Researcher: The target is the bacterial large ribosomal subunit protein bL21: MAKNISTMPQFDHYAIFKTGGKQYQALEGKTIAIEKLNAQQGEIVTFDTVLLRKVDNKVEIGQPYLQSTIKAIVVKHDKGPKIVVFKFKRRKKYRKKTGHRQLMTIIRVQSI

The starting binder is this nanobody: EVQLVESGGGLVQAGGSLRLSCVASGITSSDNFNAWYRQPPGNERDWVATILERRTFYADSVKGRFTVSRDNAKNTLYLQMNSLEPEDTATYYCWDVKRNIWGQGTLVTVSS

The two are predicted to dock like this:
Amino acid sequence: MAKNISTMPQFDHYAIFKTGGKQYQALEGKTIAIEKLNAQQGEIVTFDTVLLRKVDNKVEIGQPYLQSTIKAIVVKHDKGPKIVVFKFKRRKKYRKKTGHRQLMTIIRVQSI
Amino acid sequence: EVQLVESGGGLVQAGGSLRLSCVASGITSSDNFNAWYRQPPGNERDWVATILERRTFYADSVKGRFTVSRDNAKNTLYLQMNSLEPEDTATYYCWDVKRNIWGQGTLVTVSS
């Protein structure tokens, strides 16, 4: 299968950071949904796990992390799409149906 | 170079009110200093309030009593504090989030 090599989108001003075991692209002034944080709406959060930063055509790559930080404002906490999980207890022959939605935090990136 | 100067602190009785100001000197934009924090004696800094464009956010402990606002023409961030409690005693700081610049702080003491 011929593939275009998938690379990060071509932007002039962004960073890549890691939180909650996942990587995210940060663009100043934009919002992103990330793994839930223990922070209040409106609180400013700082990420120091910055993997890559591109500003003014200058690309910096962490080994493993850069010295720079990303600051963002917590806009809200939300639930992701509902995922239905079926569980059975064999000994009692129960059927248990639970709904599950991944918890997430919406942040607005202030600086990279 | 940007400097932030808080003012308006002082001694006030419980139930009273104070209005804090944070004036930015130098070149800045309204998106860069938009948060109030406080440090109670012997404790770490706690988030108080954030203003993002026209949206405001408050820590649960101050909701309904404190109001953050901003006058862009004067490069000034305000914190109106009503119904003050002894637990509000702290040094109050404003923060230029993008530049990571803090003011020197203004002391608020609330007596019972």

Modeller: Every structure and outcome here reflects how a prediction model sees the interface, and none comes from a laboratory measurement.

Researcher: With each chain numbered sequentially, the first swap is Phe57Arg in the binder's CDR2. The phenylalanine rests against target Gln41 and Gly42. What happens?

Modeller: The swap is predicted to be strongly deleterious. The variant has no reliable placement on the target, so its contacts cannot be read. A flat ring probably suits the exposed backbone around a glycine better than a flexible, charged chain does. The starting design remains the template, the best so far, on which the next variant is built.

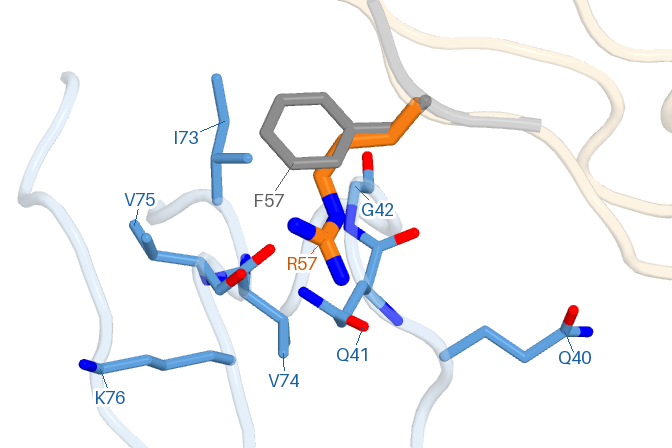
Phe57Arg laid onto the earlier pose near target Gln41, Gly42 and Ile73, with the old side chain gray, the new one orange and target residues blue. In every panel, a dashed line is a polar contact in that particular model; only those that persist from model to model count as bonds in the text.

Researcher: What about Leu52Ile, also in CDR2? The leucine touches target Ile73 and Arg108.

Modeller: That is predicted to be neutral, and the template keeps leucine. Isoleucine meets target Gln110 instead, binder Thr50 shifts from target Ile73 to Ile44, and binder Asn100 leaves target Lys71. A hydrophobic side chain of the same size seems acceptable even with rearranged contacts.

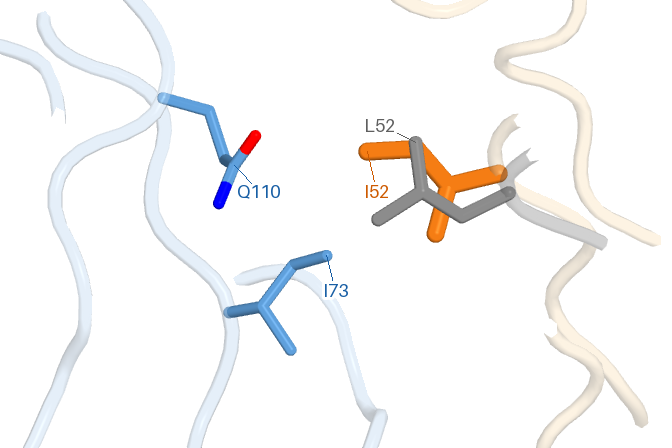
Leu52Ile beside target Ile73 and Gln110, with the old binder laid onto the new pose.

Researcher: In CDR3, Asn100 lies against target Lys71. How does Asn100Asp fare?

Modeller: The modelled interface improves. Aspartate forms a salt bridge with that lysine. It has nearly the shape of asparagine, so the gain likely comes from placing a negative charge where a positive partner is already within reach. This variant becomes the template.

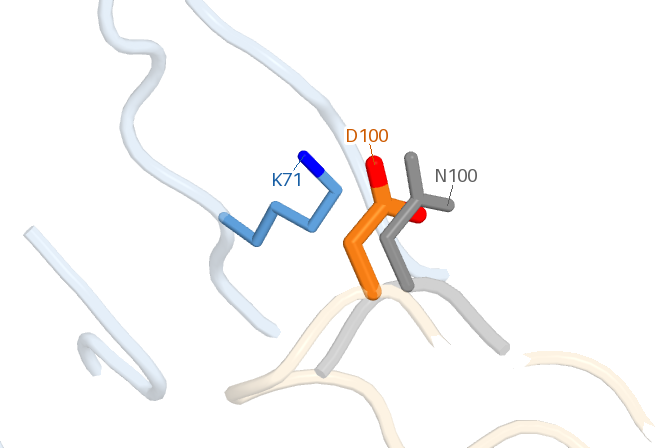
Asn100Asp next to target Lys71.

Researcher: Next is Phe33Leu/Phe57Tyr. Phe33, in CDR1, has no steady target contact, while Phe57 covers target Gln41 and Gly42.

Modeller: Together they are predicted to be beneficial, and both enter the template. Leu33 reaches target Ile44 and Gln110, and Tyr57 keeps the old ring's contacts while adding target Ile73. Meanwhile binder Thr50 loses that isoleucine, and binder Leu52 and Glu53 lose their packing and salt bridge, respectively, with target Arg108. The new nonpolar contacts may outweigh those losses, but neither swap can be credited alone.

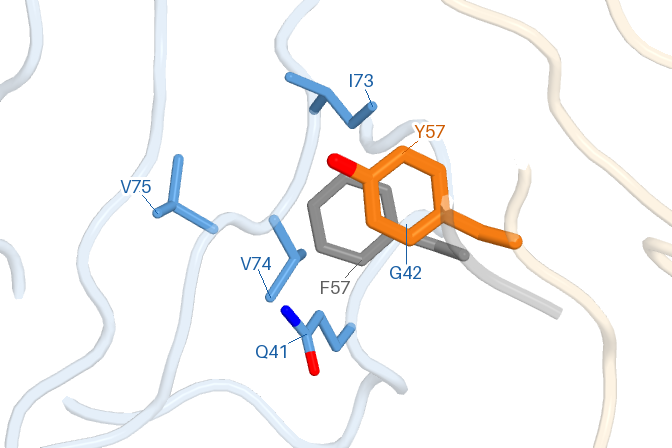
Phe57Tyr among target Gln41, Gly42, Ile73, Val74 and Val75.

Researcher: Ala59 in CDR2 only grazes target Gln40. What does Ala59His do?

Modeller: The modelled interface is essentially unchanged, so the template stays. Histidine also just brushes the glutamine. Binder Asp60 gains a hydrogen bond to that same target residue, without evident benefit.

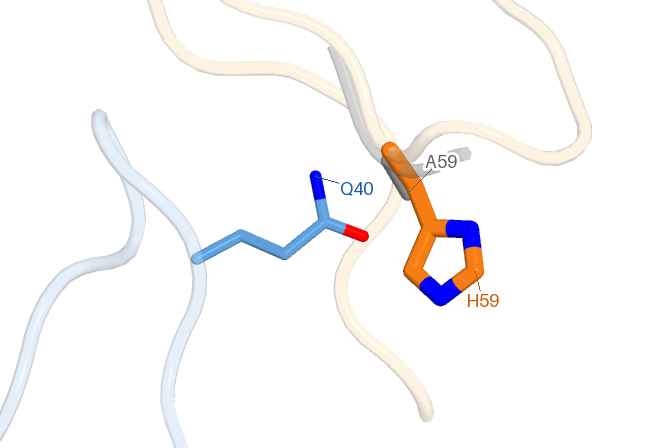
Ala59His near target Gln40.

Researcher: And Val97Asp? This CDR3 valine sits against target Ile44 and Lys71.

Modeller: The modelled interface deteriorates sharply, leaving no trustworthy pose. Although a lysine is nearby, a carboxylate here would probably have to shed water against the target's isoleucine, a cost that valine avoids. Valine stays.

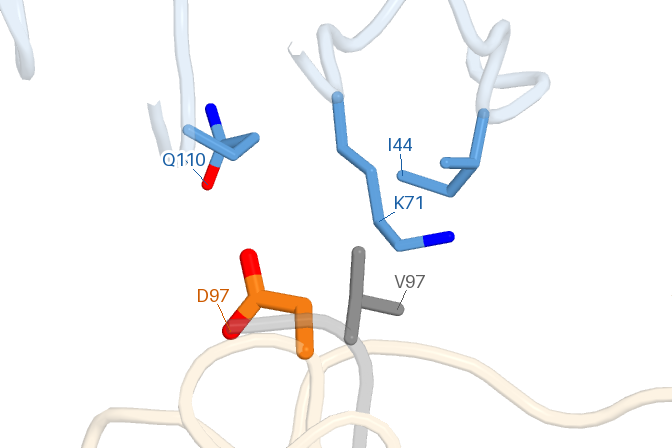
Val97Asp with target Ile44, Lys71 and Gln110.

Researcher: Binder Tyr57 spans target Gln41, Gly42 and Ile73. What follows from Tyr57Met?

Modeller: It is predicted to be highly deleterious and is dropped. Methionine touches the same residues, so the contacts alone do not explain the result. A rigid, broad ring may cover this surface in a way a flexible chain cannot.

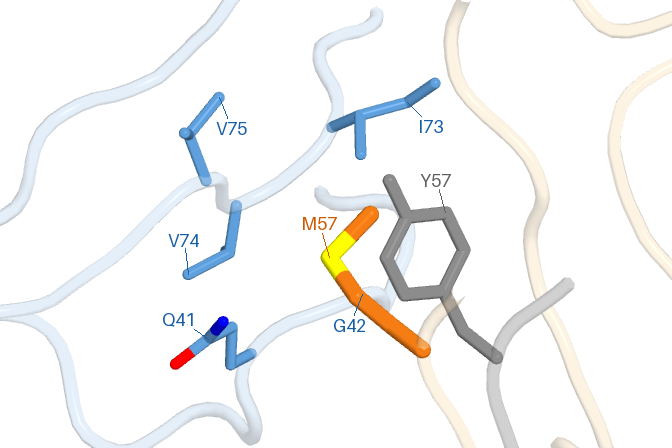
Tyr57Met beside target Gln41, Gly42 and Ile73.

Researcher: Now take Leu33Arg/Asp100Glu. Leu33 contacts target Ile44 and Gln110, and Asp100 lies along target Lys71 and forms the salt bridge with it.

Modeller: This pair is predicted to be severely deleterious, and neither swap is kept. No dependable pose emerges. Arginine may bring too much bulk and charge next to the target's isoleucine, or the longer glutamate may fit the lysine poorly. The variant cannot separate these possibilities.

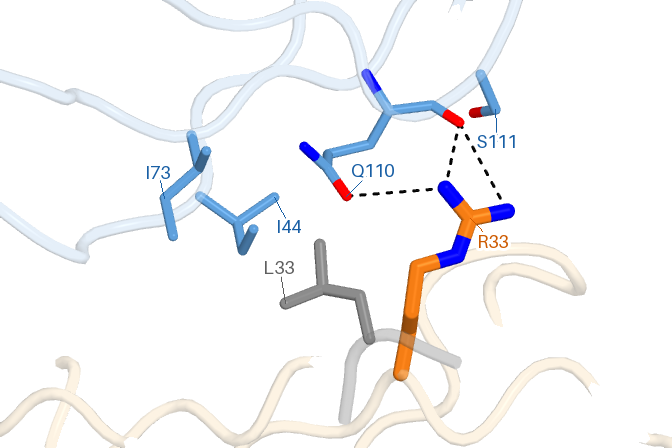
Leu33Arg near target Ile44, Ile73, Gln110 and Ser111.

Researcher: Thr50 in CDR2 makes a hydrogen bond to the backbone of target Gly42. How about Thr50Ile?

Modeller: There is a large deterioration in the modelled interface, and the binder's placement becomes uncertain. Isoleucine keeps threonine's branching but replaces its hydroxyl with a larger nonpolar group. That plausibly crowds the site and leaves a target backbone group without its partner. The template retains threonine.

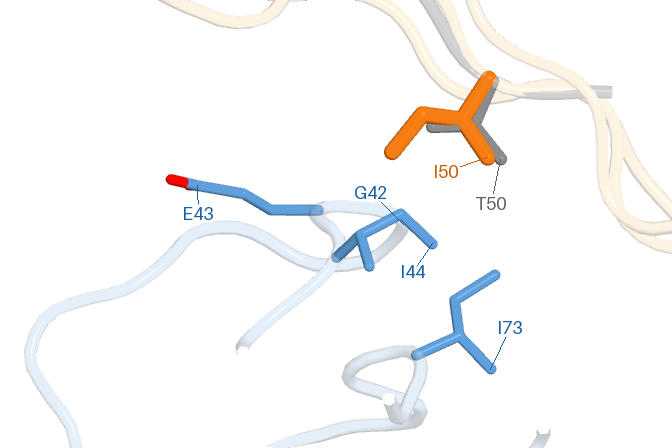
Thr50Ile laid onto the earlier pose, with target Gly42, Glu43, Ile44 and Ile73.

Researcher: What does Leu33Lys do on its own, replacing the leucine that meets target Ile44 and Gln110?

Modeller: It is predicted to be deleterious, so leucine stays. Lysine hydrogen-bonds to both the backbone and side chain of target Gln110 but gives up the leucine's packing. Binder Thr50 picks up target Ile44, while binder Tyr57 loses target Gln41. New hydrogen bonds replace ones to water, and here they may not repay the lost nonpolar contact.

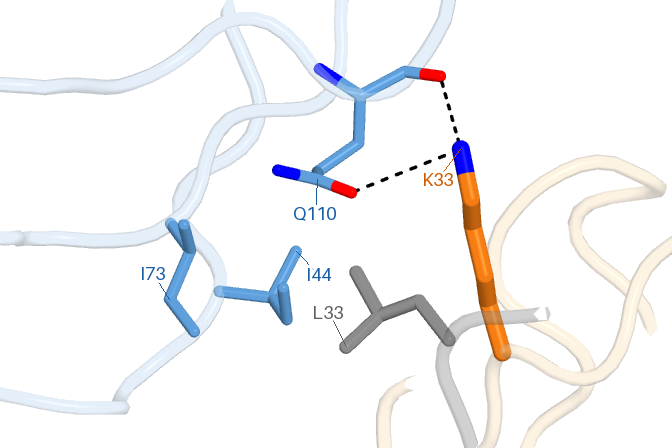
Leu33Lys with target Ile44, Ile73 and Gln110.

Researcher: Consider Tyr57Thr, at the CDR2 ring that lies over target Gln41, Gly42 and Ile73.

Modeller: The modelled interface deteriorates greatly, and tyrosine is retained. Threonine reaches only target Gly42, so a hydroxyl on a short side chain seems no substitute. With arginine and methionine also faring badly, the aromatic ring looks like the feature that matters.

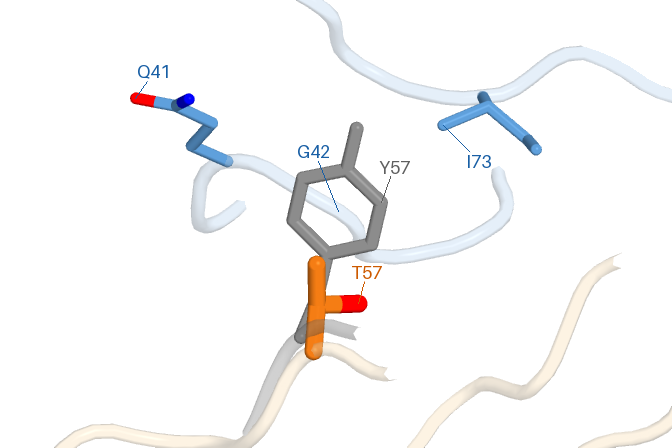
Tyr57Thr beside target Gln41, Gly42 and Ile73.

Researcher: In the current template, binder Leu52 touches just target Ile73. What is the prediction for Leu52Lys?

Modeller: It is predicted to be strongly deleterious, with no convincing pose, and is discarded. Lysine would put a positive charge beside a hydrophobic residue and near target Arg108. Either could explain why it does so much worse than isoleucine at this position.

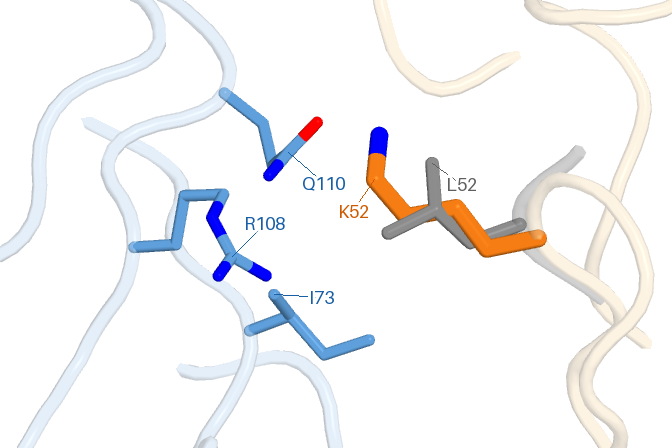
Leu52Lys laid onto the earlier pose near target Ile73, Arg108 and Gln110.

Researcher: Ser30Pro/Arg55Glu alters CDR1 and CDR2 at residues with no lasting target contact. What comes of it?

Modeller: The pair is predicted to be neutral and is not carried forward. Neither new residue engages the target steadily, which probably explains why a backbone constraint and a charge reversal together make so little difference.

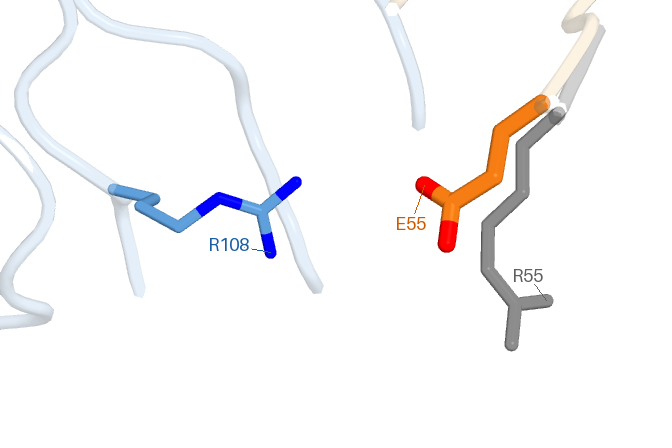
Arg55Glu with target Arg108.

Researcher: Then Asp100Trp, where the binder's aspartate rests on target Lys71 and pairs with its charge?

Modeller: The modelled interface deteriorates badly, so aspartate remains. Tryptophan touches target Thr46 and Thr69 as well as Lys71, but it cannot form the salt bridge. Matching charge appears to be worth more here than covering extra surface.

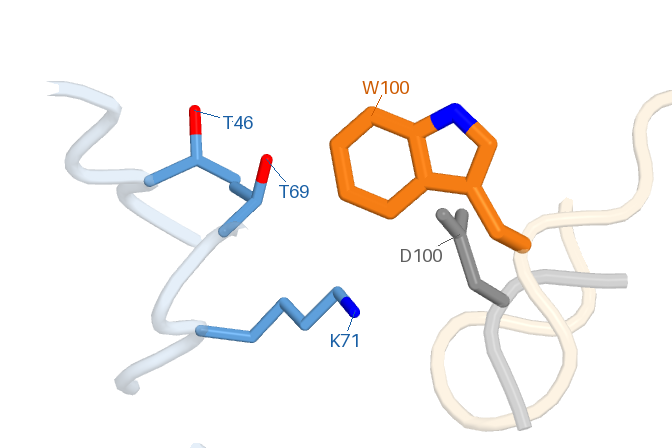
Asp100Trp among target Thr46, Thr69 and Lys71.

Researcher: Both Trp95 and Val97 in CDR3 lean on target Ile44 and Lys71. How does Trp95Ile/Val97Tyr turn out?

Modeller: The combination is predicted to be deleterious, leaving the template as it is. Tyr97 keeps the valine's partners, but Ile95 makes no steady contact. Binder Thr50 gains target Ile44, binder Tyr57 loses target Gln41, and binder Asp100 no longer lies along target Lys71. Isoleucine may be too short, or tyrosine may displace its neighbours, and neither can be blamed alone.

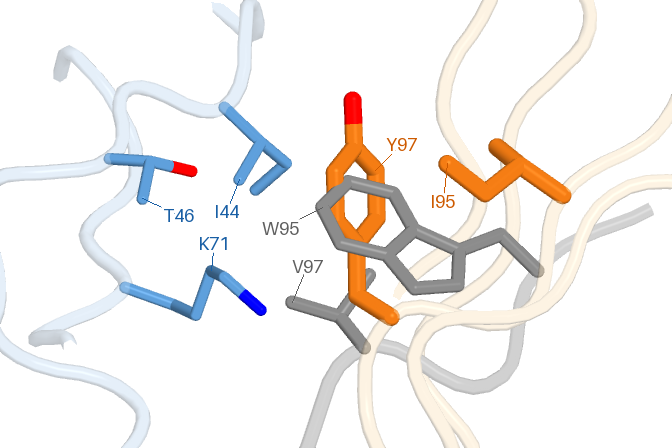
Trp95Ile/Val97Tyr near target Ile44, Thr46 and Lys71.

Researcher: What about Trp95Tyr, starting from that same tryptophan against target Ile44 and Lys71?

Modeller: This is predicted to be beneficial and gives the new template. Tyr95 itself only skims target Lys71, and the gains lie elsewhere. In the binder's framework, Tyr37 meets target Ile44 and Trp47 hydrogen-bonds to the backbone of target Gly42, against which binder Thr50 also settles. Binder Leu33 loses target Ile44 and Gln110, and binder Tyr57 loses target Ile73. A smaller residue that is still aromatic may let the framework sit closer.

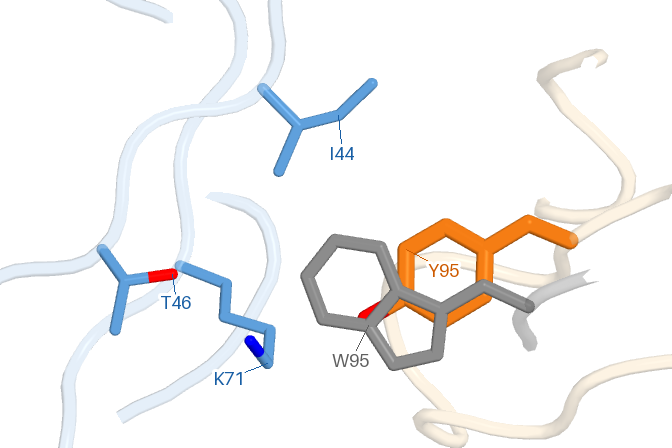
Trp95Tyr with target Ile44, Thr46 and Lys71.

Researcher: Next comes Glu53Asp/Ala59His in CDR2. In this template Glu53 again has its salt bridge to target Arg108, and Ala59 is at the fringe of target Gln40.

Modeller: The modelled interface holds about level, and neither swap is adopted. Aspartate preserves the salt bridge, while histidine hardly reaches the glutamine. The arginine seems able to pair with an acid of either length.

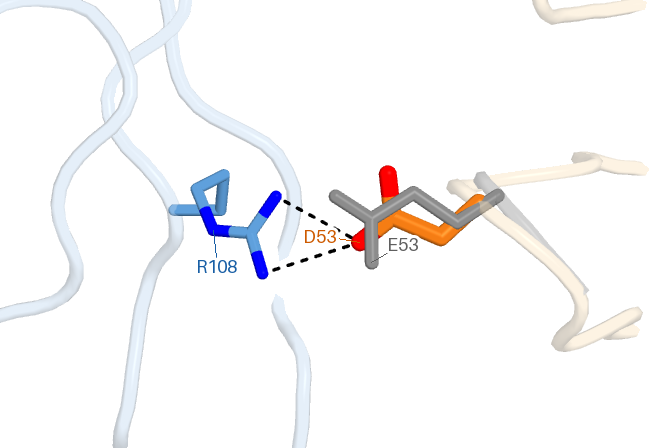
Glu53Asp next to target Arg108.

Researcher: Binder Leu52 now contacts both target Ile73 and Arg108. What happens with Leu52Gly?

Modeller: The modelled interface deteriorates, so leucine is kept. Glycine makes no stable contact. Binder Leu33 and Tyr57 move onto target Ile73, and the former regains target Gln110, but the recently gained contacts of binder Tyr37, Trp47 and Thr50 disappear. Removing the side chain probably takes away a hydrophobic support and may loosen the loop.

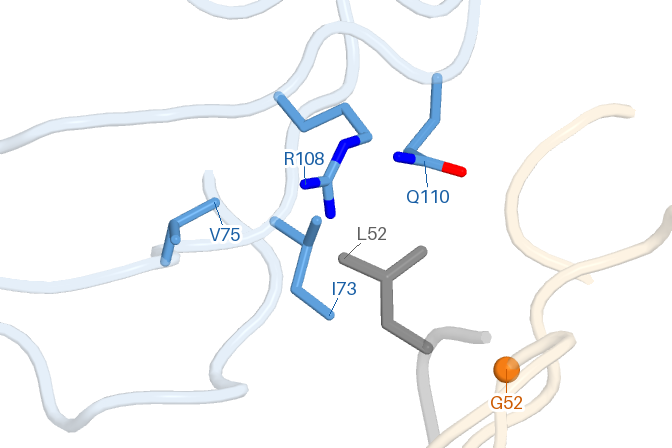
Leu52Gly among target Ile73, Val75, Arg108 and Gln110.

Researcher: And Ala59His alone on this template, where the alanine still scarcely meets target Gln40?

Modeller: It is predicted to be neutral, and alanine stays. Histidine's contact with the glutamine is just as marginal, which suggests a position on the rim with room for either residue.

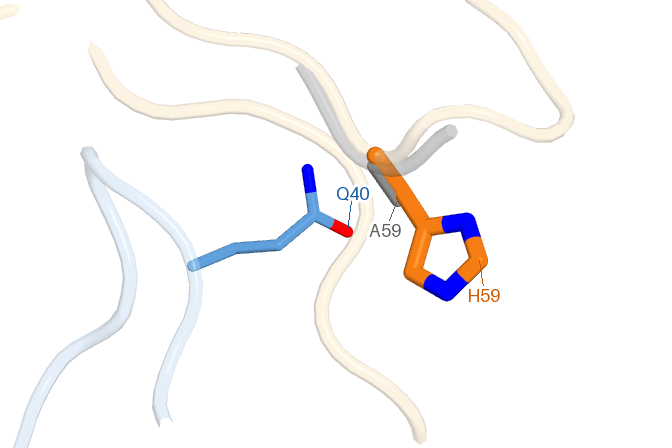
Ala59His beside target Gln40.

Researcher: Which design is best overall?

Modeller: The template carrying Phe33Leu/Phe57Tyr/Trp95Tyr/Asn100Asp. Its interface is confidently predicted and greatly improved over the start. Its sequence is: EVQLVESGGGLVQAGGSLRLSCVASGITSSDNLNAWYRQPPGNERDWVATILERRTYYADSVKGRFTVSRDNAKNTLYLQMNSLEPEDTATYYCYDVKRDIWGQGTLVTVSS

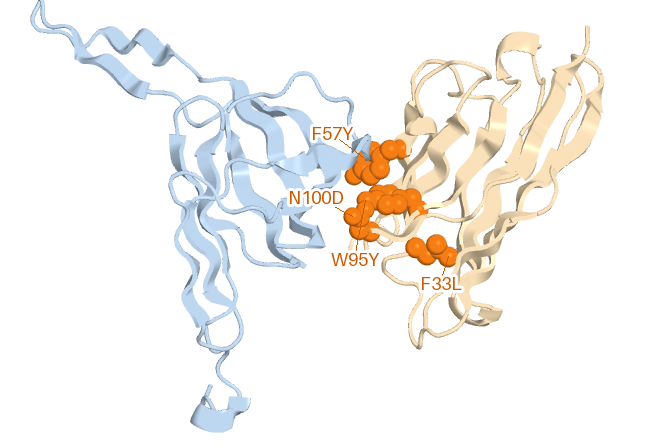
The whole final complex, with the target pale blue, the binder pale orange and side chains that differ from the start as orange spheres.

Researcher: So what does this target want from a binder?

Modeller: The predictions favor uncharged packing over target Gly42, Ile44 and Ile73, with hydrogen bonds to the glycine's backbone from binder Trp47 and Thr50. Around these, the binder does best with an aromatic ring at 57, a leucine-sized hydrophobe at 52 and valine at 97, while its Asn34 and Tyr37 help cover the two isoleucines. Tyrosine is preferred to tryptophan at binder position 95, apparently for how it lets other residues sit. Leucine at binder position 33 is preferred to lysine, although it has no steady contact in the final complex.

Charges are favored where they meet an opposite charge. Binder Glu53 pairs with target Arg108, and binder Lys98, which no variant alters, with target Glu28. Binder Asp100 is the preferred partner for target Lys71, though the final model shows them touching without the earlier salt bridge.

The predictions argue against a positive charge at binder positions 33, 52 or 57 and a negative one at 97. They also disfavor giving up the ring at 57, the threonine at 50, the side chain at 52 or the aspartate at 100, even when the variant gains other contacts.